Student: The site on this target, an ATP-binding protein from Spongiactinospora, features a tryptophan on a strand flanked by helices. How does the starting minibinder meet it?

Target: MNVQYGVRAPWIGGDTSALNWRRSFHGRVDEIGGARDFVGFLLANTRFAEQAEFAVSEFAGNALRHTISGQRGGWFCVHIGMGANGMAISDHGGPRATVCVAVRDLGGSGIPAIEVREGHESRGGLAAIAEFAVTLGCDGSPQRGHLVWAELGLPEAA

Starting binder: MKIKIKIKKLEENEFEINVKDDKGEKGSLIYTLYDDGSVDVEDFGLSGKEFKFLLKVIPELKKLRELLKALKNS

This is the structural model for those sequences.
Amino acid sequence: MNVQYGVRAPWIGGDTSALNWRRSFHGRVDEIGGARDFVGFLLANTRFAEQAEFAVSEFAGNALRHTISGQRGGWFCVHIGMGANGMAISDHGGPRATVCVAVRDLGGSGIPAIEVREGHESRGGLAAIAEFAVTLGCDGSPQRGHLVWAELGLPEAA
Amino acid sequence: MKIKIKIKKLEENEFEINVKDDKGEKGSLIYTLYDDGSVDVEDFGLSGKEFKFLLKVIPELKKLRELLKALKNS
């Protein structure tokens, strides 16, 4: 597993997913439980639920600690995407469904000198996600905010 | 159930669904169904209770319900 920077999530905002669902949350720690509940409810009774909840919790925590999302009036947005109907997206005979979870944050205060990576202060959490995710990535900038994402659904042929 | 539901068609296959109760706005959902069967949803504060109810009673959300069931079977 490698962490990819500056790479757009192929399914968020694109034509390759059968379902894209997003919800915004206030930028407070007590909202993280709601974010976990959101993804857990949508993915209930699937093999992805616990992994998605863990990933969203770690991504949201990072957004609150390192970006404007955690400041007064801040917010973060949770995205859930699912692969195209009937299509194995990532490989030759891989999983019958691919799920991606992501958190969009508000970025920095416009100070470009510090390039904050989500791995530095929560390196244990991202390492755990990297162990089970097919892909872990980050896209965006301090000015536009970041999208941190994990693709779930390990390919069986890999 | 004290929930009032308003459905507004925004464009050909795009709907805004607003949910209210006697205390005011509870949340909303913007739902888009594309010709290939794919779905886009933006959620504005709906609780799990309101969401389950919408999935049950709103015919326009039938495809979303089917996609969620298919996920459980994969």

Tutor: The binder's fourth strand pairs with that strand through backbone hydrogen bonds, while its two helices reach the tryptophan, Trp21, and nearby hydrophobic residues. Every structure and binding effect here is computed, not measured. Each mutant is compared with the baseline, the best design so far.

Student: What happens with L46N and L71V?

Tutor: The calculation strongly disfavors them. The binder's loop residue Leu46 hydrogen-bonds through its backbone to target Arg23, and Leu71, on the second helix, rests against target Leu43, Thr46, Phe48 and Met82. Valine may fall short of that patch, but the mutant has no reliable placement to inspect.

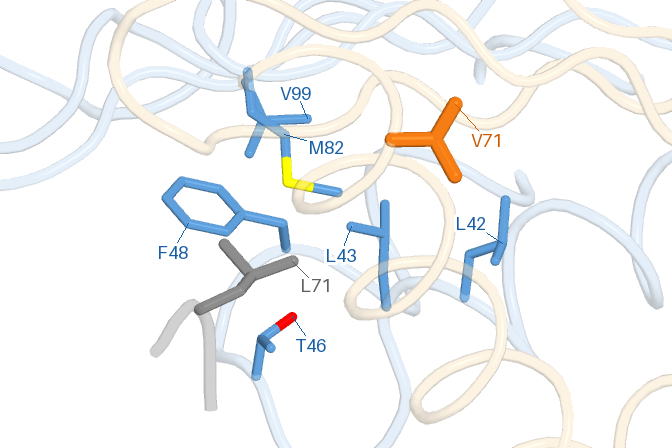
L71V overlaid on the baseline pose near target Leu43, Phe48 and Met82, with the old side chain gray, the new orange and target residues blue. Here and below, any dashes link polar atoms that lie close in one sampled model; the discussion ignores those that don't recur across predictions.

Student: And S38D with E42D?

Tutor: Binding is predicted to be much weaker. On the pairing strand, Ser38 touches target Ala18 and Glu42 forms a salt bridge with target Arg22. Aspartate is shorter than glutamate and a poor strand former, which may explain the lack of a credible complex.

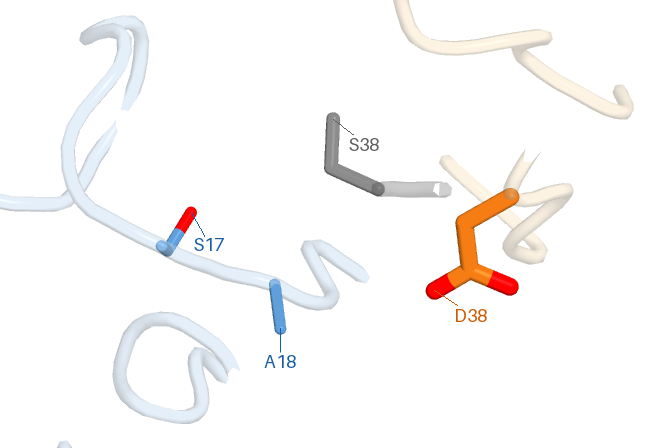
S38D overlaid on the baseline pose beside target Ser17 and Ala18.

Student: What about L46H and F51L?

Tutor: The modelled interface deteriorates badly, with no dependable pose. Phe51, on the binder's first helix, contacts target Trp21, Phe41 and Leu42. Leucine may cover that aromatic cluster less well, though the loop histidine could equally be responsible.

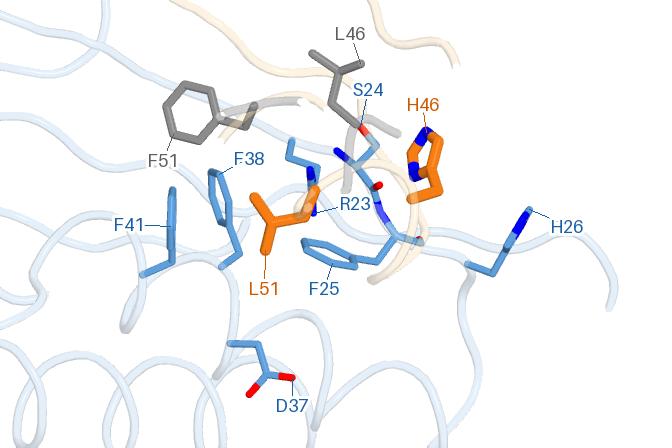
F51L and L46H overlaid on the baseline pose near target Arg23, Phe38 and Phe41.

Student: How do D40Q and V41F fare?

Tutor: They are predicted to impair binding. Gln40 trades aspartate's salt bridge with target Arg22 for contact with Asn20 and Arg22 and a hydrogen bond to His79. The new phenylalanine keeps valine's backbone bonds and Trp21 contact, adding target Leu19. But the binder shifts, perhaps to accommodate the ring, and its Val39 and Leu67 lose contacts.

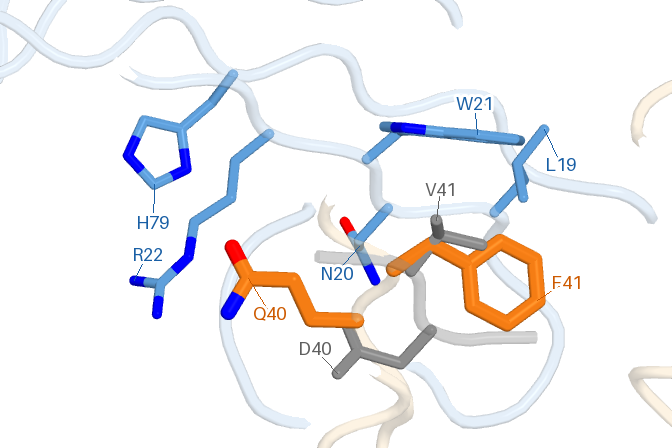
V41F and D40Q with target Leu19, Asn20, Trp21, Arg22 and His79.

Student: And S38V with V41D?

Tutor: That pair is predicted to be very damaging, leaving the binder's position uncertain. Its Val41 bonds to the backbone of target Asn20 and Arg22 and lies against Trp21. Burying a charge there is probably costly, although Val38's share is unknown.

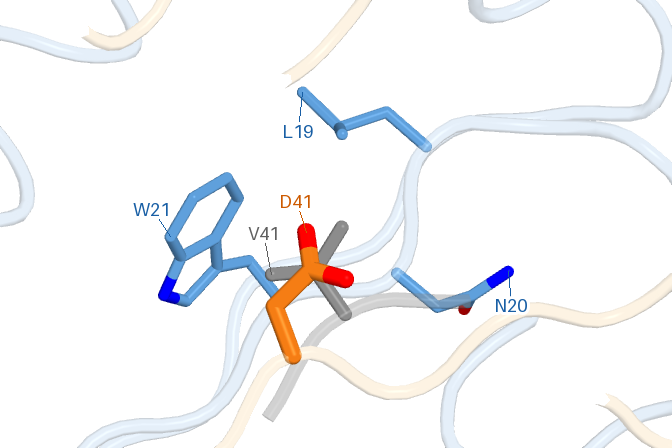
V41D beside target Leu19, Asn20 and Trp21.

Student: What do L46M and L71H do?

Tutor: They are heavily disfavored by the calculation, and no trustworthy pose emerges. Methionine could in principle keep the loop's backbone bond, while histidine brings polar atoms to the target's greasy Phe48 and Met82 patch. That suggests histidine is at fault, without proving it.

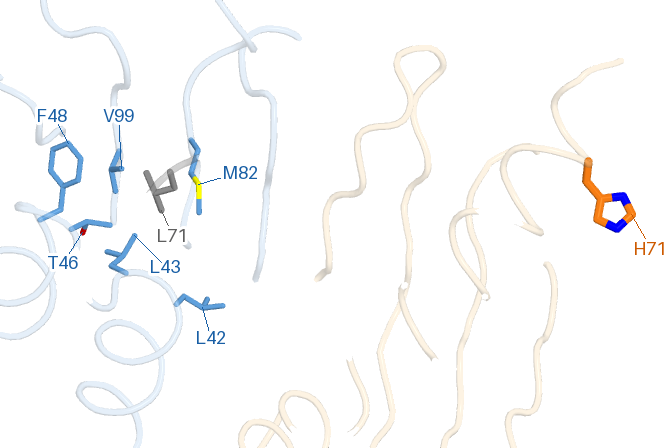
L71H overlaid on the baseline pose near target Leu43, Phe48 and Met82.

Student: What about V41L and L68Q?

Tutor: The mutant is predicted to bind far more weakly, with no settled pose. Leucine lacks the beta branching that suits Val41 to a strand. The binder's Leu68, on the second helix, only grazes target Leu19, Leu42 and Met82, but glutamine may suit those oily surroundings poorly.

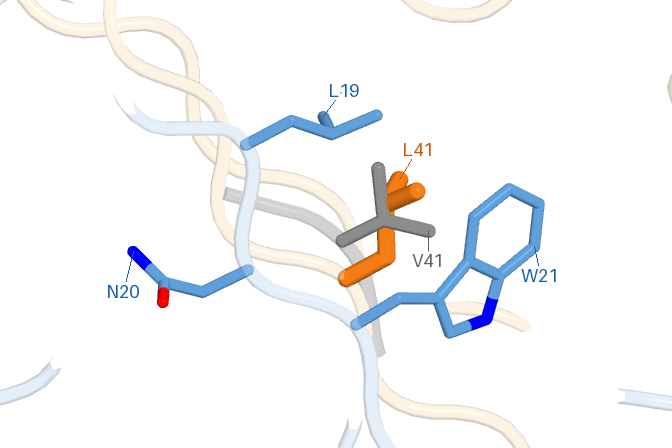
V41L beside target Leu19, Asn20 and Trp21.

Student: And D43V alone?

Tutor: The modelled interface improves, making this the baseline. Asp43, on the pairing strand, touched target Trp21 and formed a salt bridge with Arg23. Valine gives up both, but keeps the backbone bond to Arg22 and still lies against Arg23. The binder's Phe51 gains target Phe38, its Leu55 gains Trp21, and its Asp40 switches from Arg22 to Asn20. A compact strand former seems worth more here than the charge.

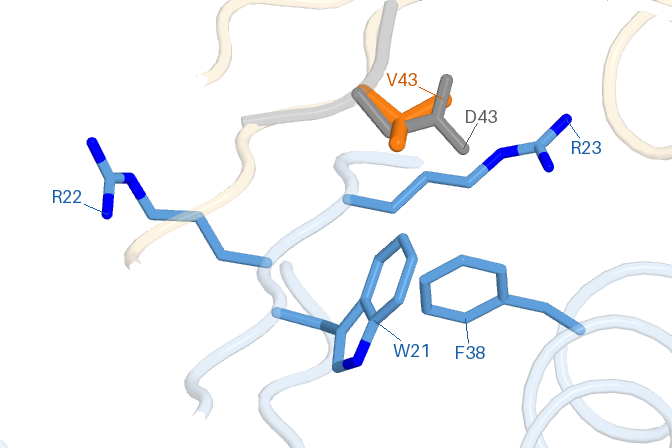
D43V with target Trp21, Arg22, Arg23 and Phe38.

Student: What does V43Y do at the same position?

Tutor: It is predicted to impair binding severely, and the complex becomes uncertain. Tyrosine also favors strands, so the likely difficulty is its bulk where valine meets target Arg23.

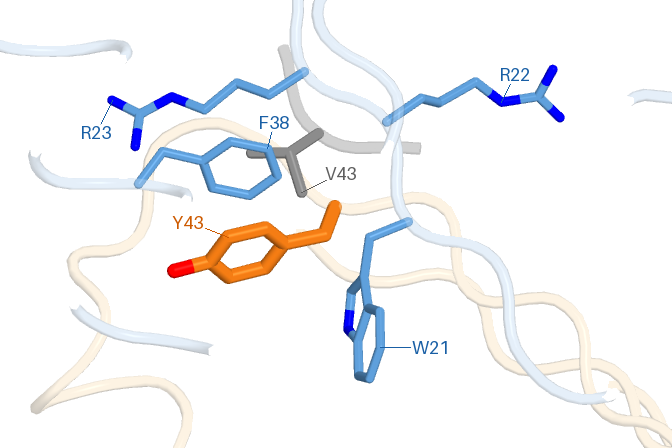
V43Y with target Trp21, Arg22, Arg23 and Phe38.

Student: And K52W?

Tutor: The calculation disfavors it sharply, giving no reliable arrangement. Lys52, on the first helix, lies against target Phe41. A flexible chain may fit beside that ring where a rigid indole cannot.

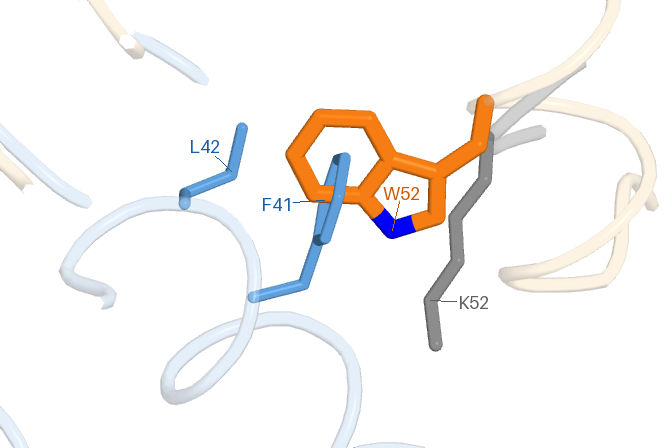
K52W overlaid on the baseline pose beside target Phe41 and Leu42.

Student: How about S38E with L71Q?

Tutor: Weaker binding is predicted. Glu38 hydrogen-bonds to target Asn20 but approaches the like charge of Asp15. In this baseline, Leu71 touches target Ala18, Leu19, Met82 and Ile89; glutamine retains only Met82, and the binder's Lys72 loses its bonds to the target backbone. Repulsion and lost hydrophobic contact may both contribute.

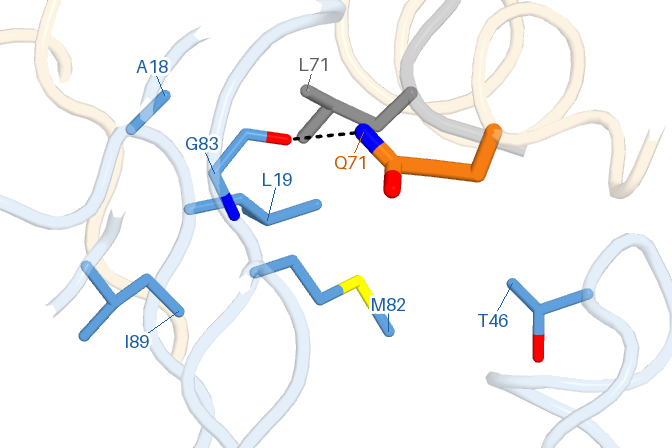
L71Q with target Ala18, Leu19, Met82 and Ile89.

Student: What about E42S and L46Y?

Tutor: The modelled interface deteriorates greatly, and no convincing pose remains. Serine cannot reproduce Glu42's salt bridge with target Arg22, and tyrosine may disturb the binder loop that bonds to Arg23. Their effects cannot be separated.

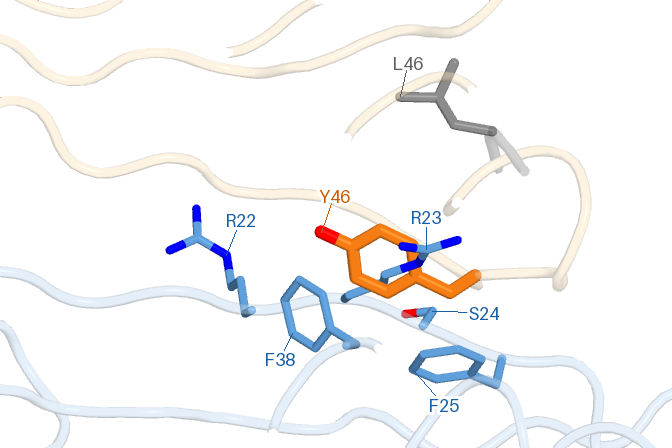
L46Y overlaid on the baseline pose near target Arg23, Phe25 and Phe38.

Student: And K52W combined with A70G?

Tutor: This is predicted to be highly damaging, again without a dependable complex. The binder's Ala70 has no persistent target contact, and glycine could loosen its helix, but tryptophan beside target Phe41 already had this effect alone.

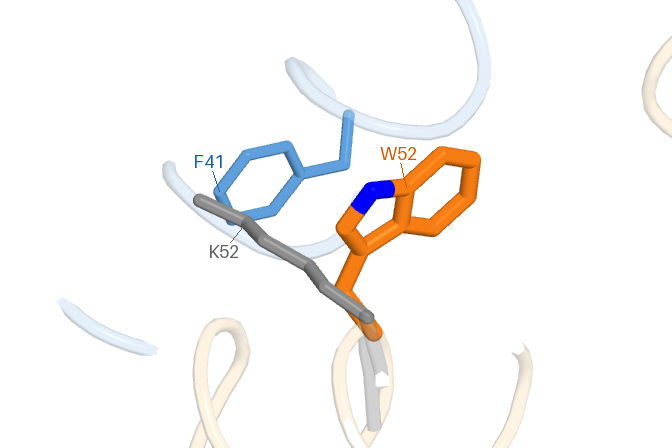
K52W beside target Phe41.

Student: What happens with S38Y and D40Y?

Tutor: Predicted binding falls steeply, and the binder's placement is unclear. Ser38 touches target Ala18, and Asp40 hydrogen-bonds to target Asn20. Replacing these small polar groups with rings may crowd the paired strands.

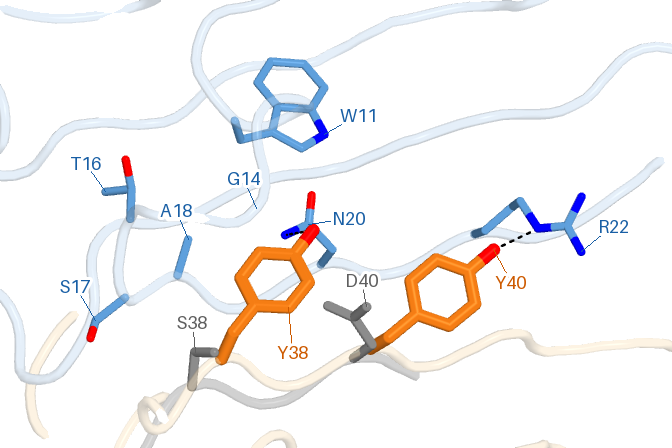
S38Y and D40Y near target Trp11, Ala18, Asn20 and Arg22.

Student: How do L71F and K72Q fare?

Tutor: They are predicted to improve binding, and both join the baseline. Phe71 keeps target Met82 and exchanges leucine's other partners for Leu43, Thr46, Gly83, Thr98 and Val99. Gln72 bonds to the backbone of target Phe41 and Leu42, where lysine reached Leu42 and Ala44. The binder's Val43 also gains a backbone bond to target Ser24, although the second helix leaves Leu19. The ring plausibly fills the hydrophobic patch better, but the changes share the credit.

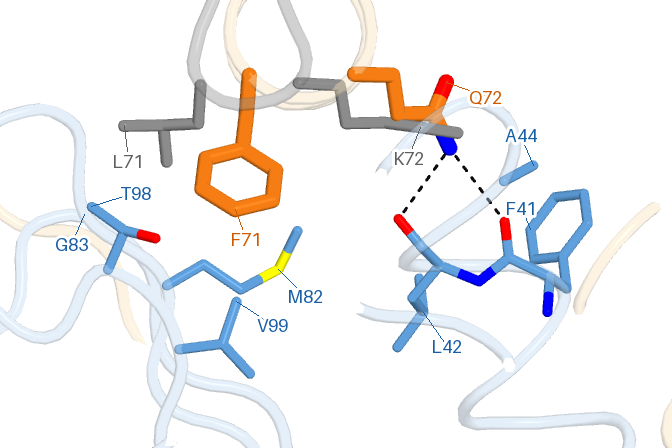
L71F and K72Q with target Phe41, Leu42, Met82 and Val99.

Student: And V43E with L55W?

Tutor: Far weaker binding is predicted. Glu43 makes a salt bridge with target Arg23 but loses valine's backbone bonds to Arg22 and Ser24. On the first helix, Leu55 touched target Trp21 and Phe41, whereas Trp55 meets Met82 as the binder shifts. The salt bridge apparently cannot repay the disrupted pairing and packing.

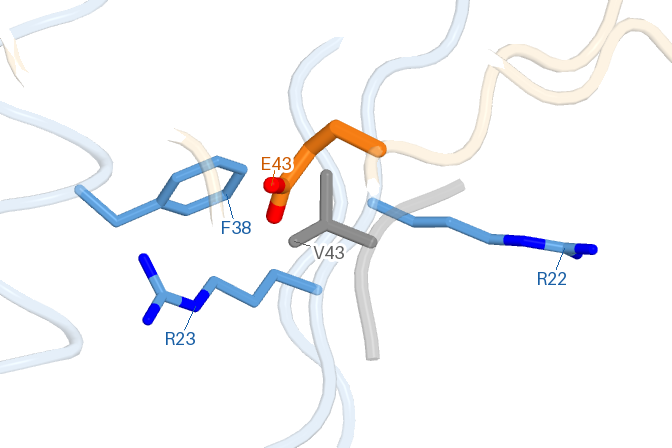
V43E with target Arg22, Arg23 and Phe38.

Student: What about L64M and F71M?

Tutor: The calculation is strongly against them and yields no firm pose. On the second helix, Leu64 touches target Trp21 and Phe71 covers the Met82 patch. Methionine is hydrophobic too, so shape and rigidity may matter at one or both positions.

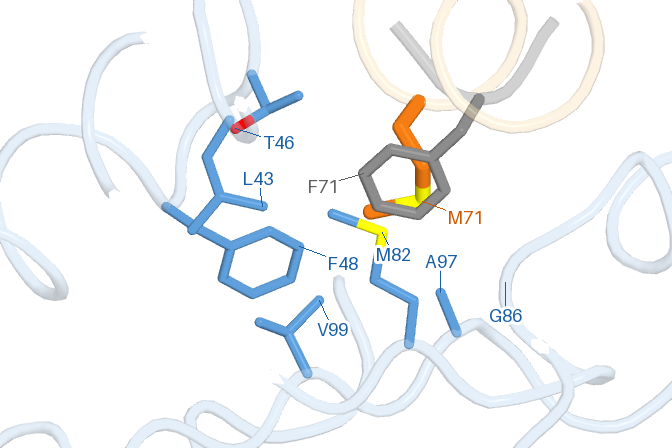
F71M with target Leu43, Phe48, Met82 and Val99.

Student: And V19A with S38T?

Tutor: This mutant is predicted to bind more tightly and becomes the baseline. Neither valine nor alanine at binder position 19, on the second strand, steadily touches the target. Thr38 only brushes target Ser17, Ala18 and Asn20, where serine rested on Ala18. The binder's Leu64 regains target Leu19 and Phe71 adds Met87, while Asp40 loses an Arg22 salt bridge. Threonine may steady the strand, but the contacts don't clearly explain the gain.

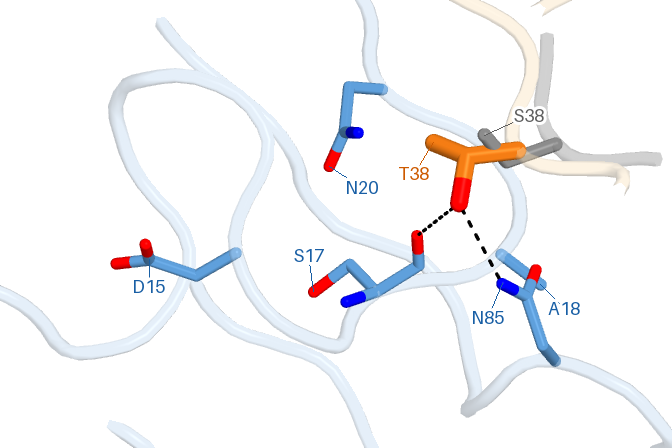
S38T with target Ser17, Ala18 and Asn20.

Student: Which design is best overall?

Tutor: That last mutant, carrying V19A, S38T, D43V, L71F and K72Q. It is predicted to bind far more tightly than the start, with a confidently modelled interface.

Final binder: MKIKIKIKKLEENEFEINAKDDKGEKGSLIYTLYDDGTVDVEVFGLSGKEFKFLLKVIPELKKLRELLKAFQNS

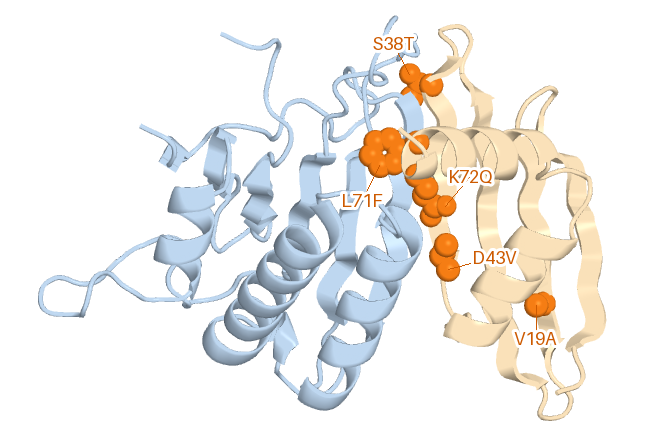
The final complex, with the target pale blue, the binder pale orange and side chains that differ from the start as orange spheres.

Student: So what does this target want from a binder?

Tutor: The predictions favor a strand paired with target Ala18 through Ser24, using compact valines at binder positions 39, 41 and 43. Glu42 supplies a salt bridge to target Arg22, the Leu46 backbone meets Arg23, and small polar residues suit positions 38 and 40. The binder's Phe51, Leu55, Leu64 and Leu68 surround target Trp21, with Lys52 along Phe41. The target's Met82 patch favors Phe71 together with Gln72, which bonds to the neighboring backbone.

The predictions argue most directly against tyrosine at binder position 43 and tryptophan at 52. Paired changes also suggest avoiding acids at 38, near target Asp15, charge or extra bulk at 41, polar residues at 71, and salt bridges gained at the expense of strand pairing.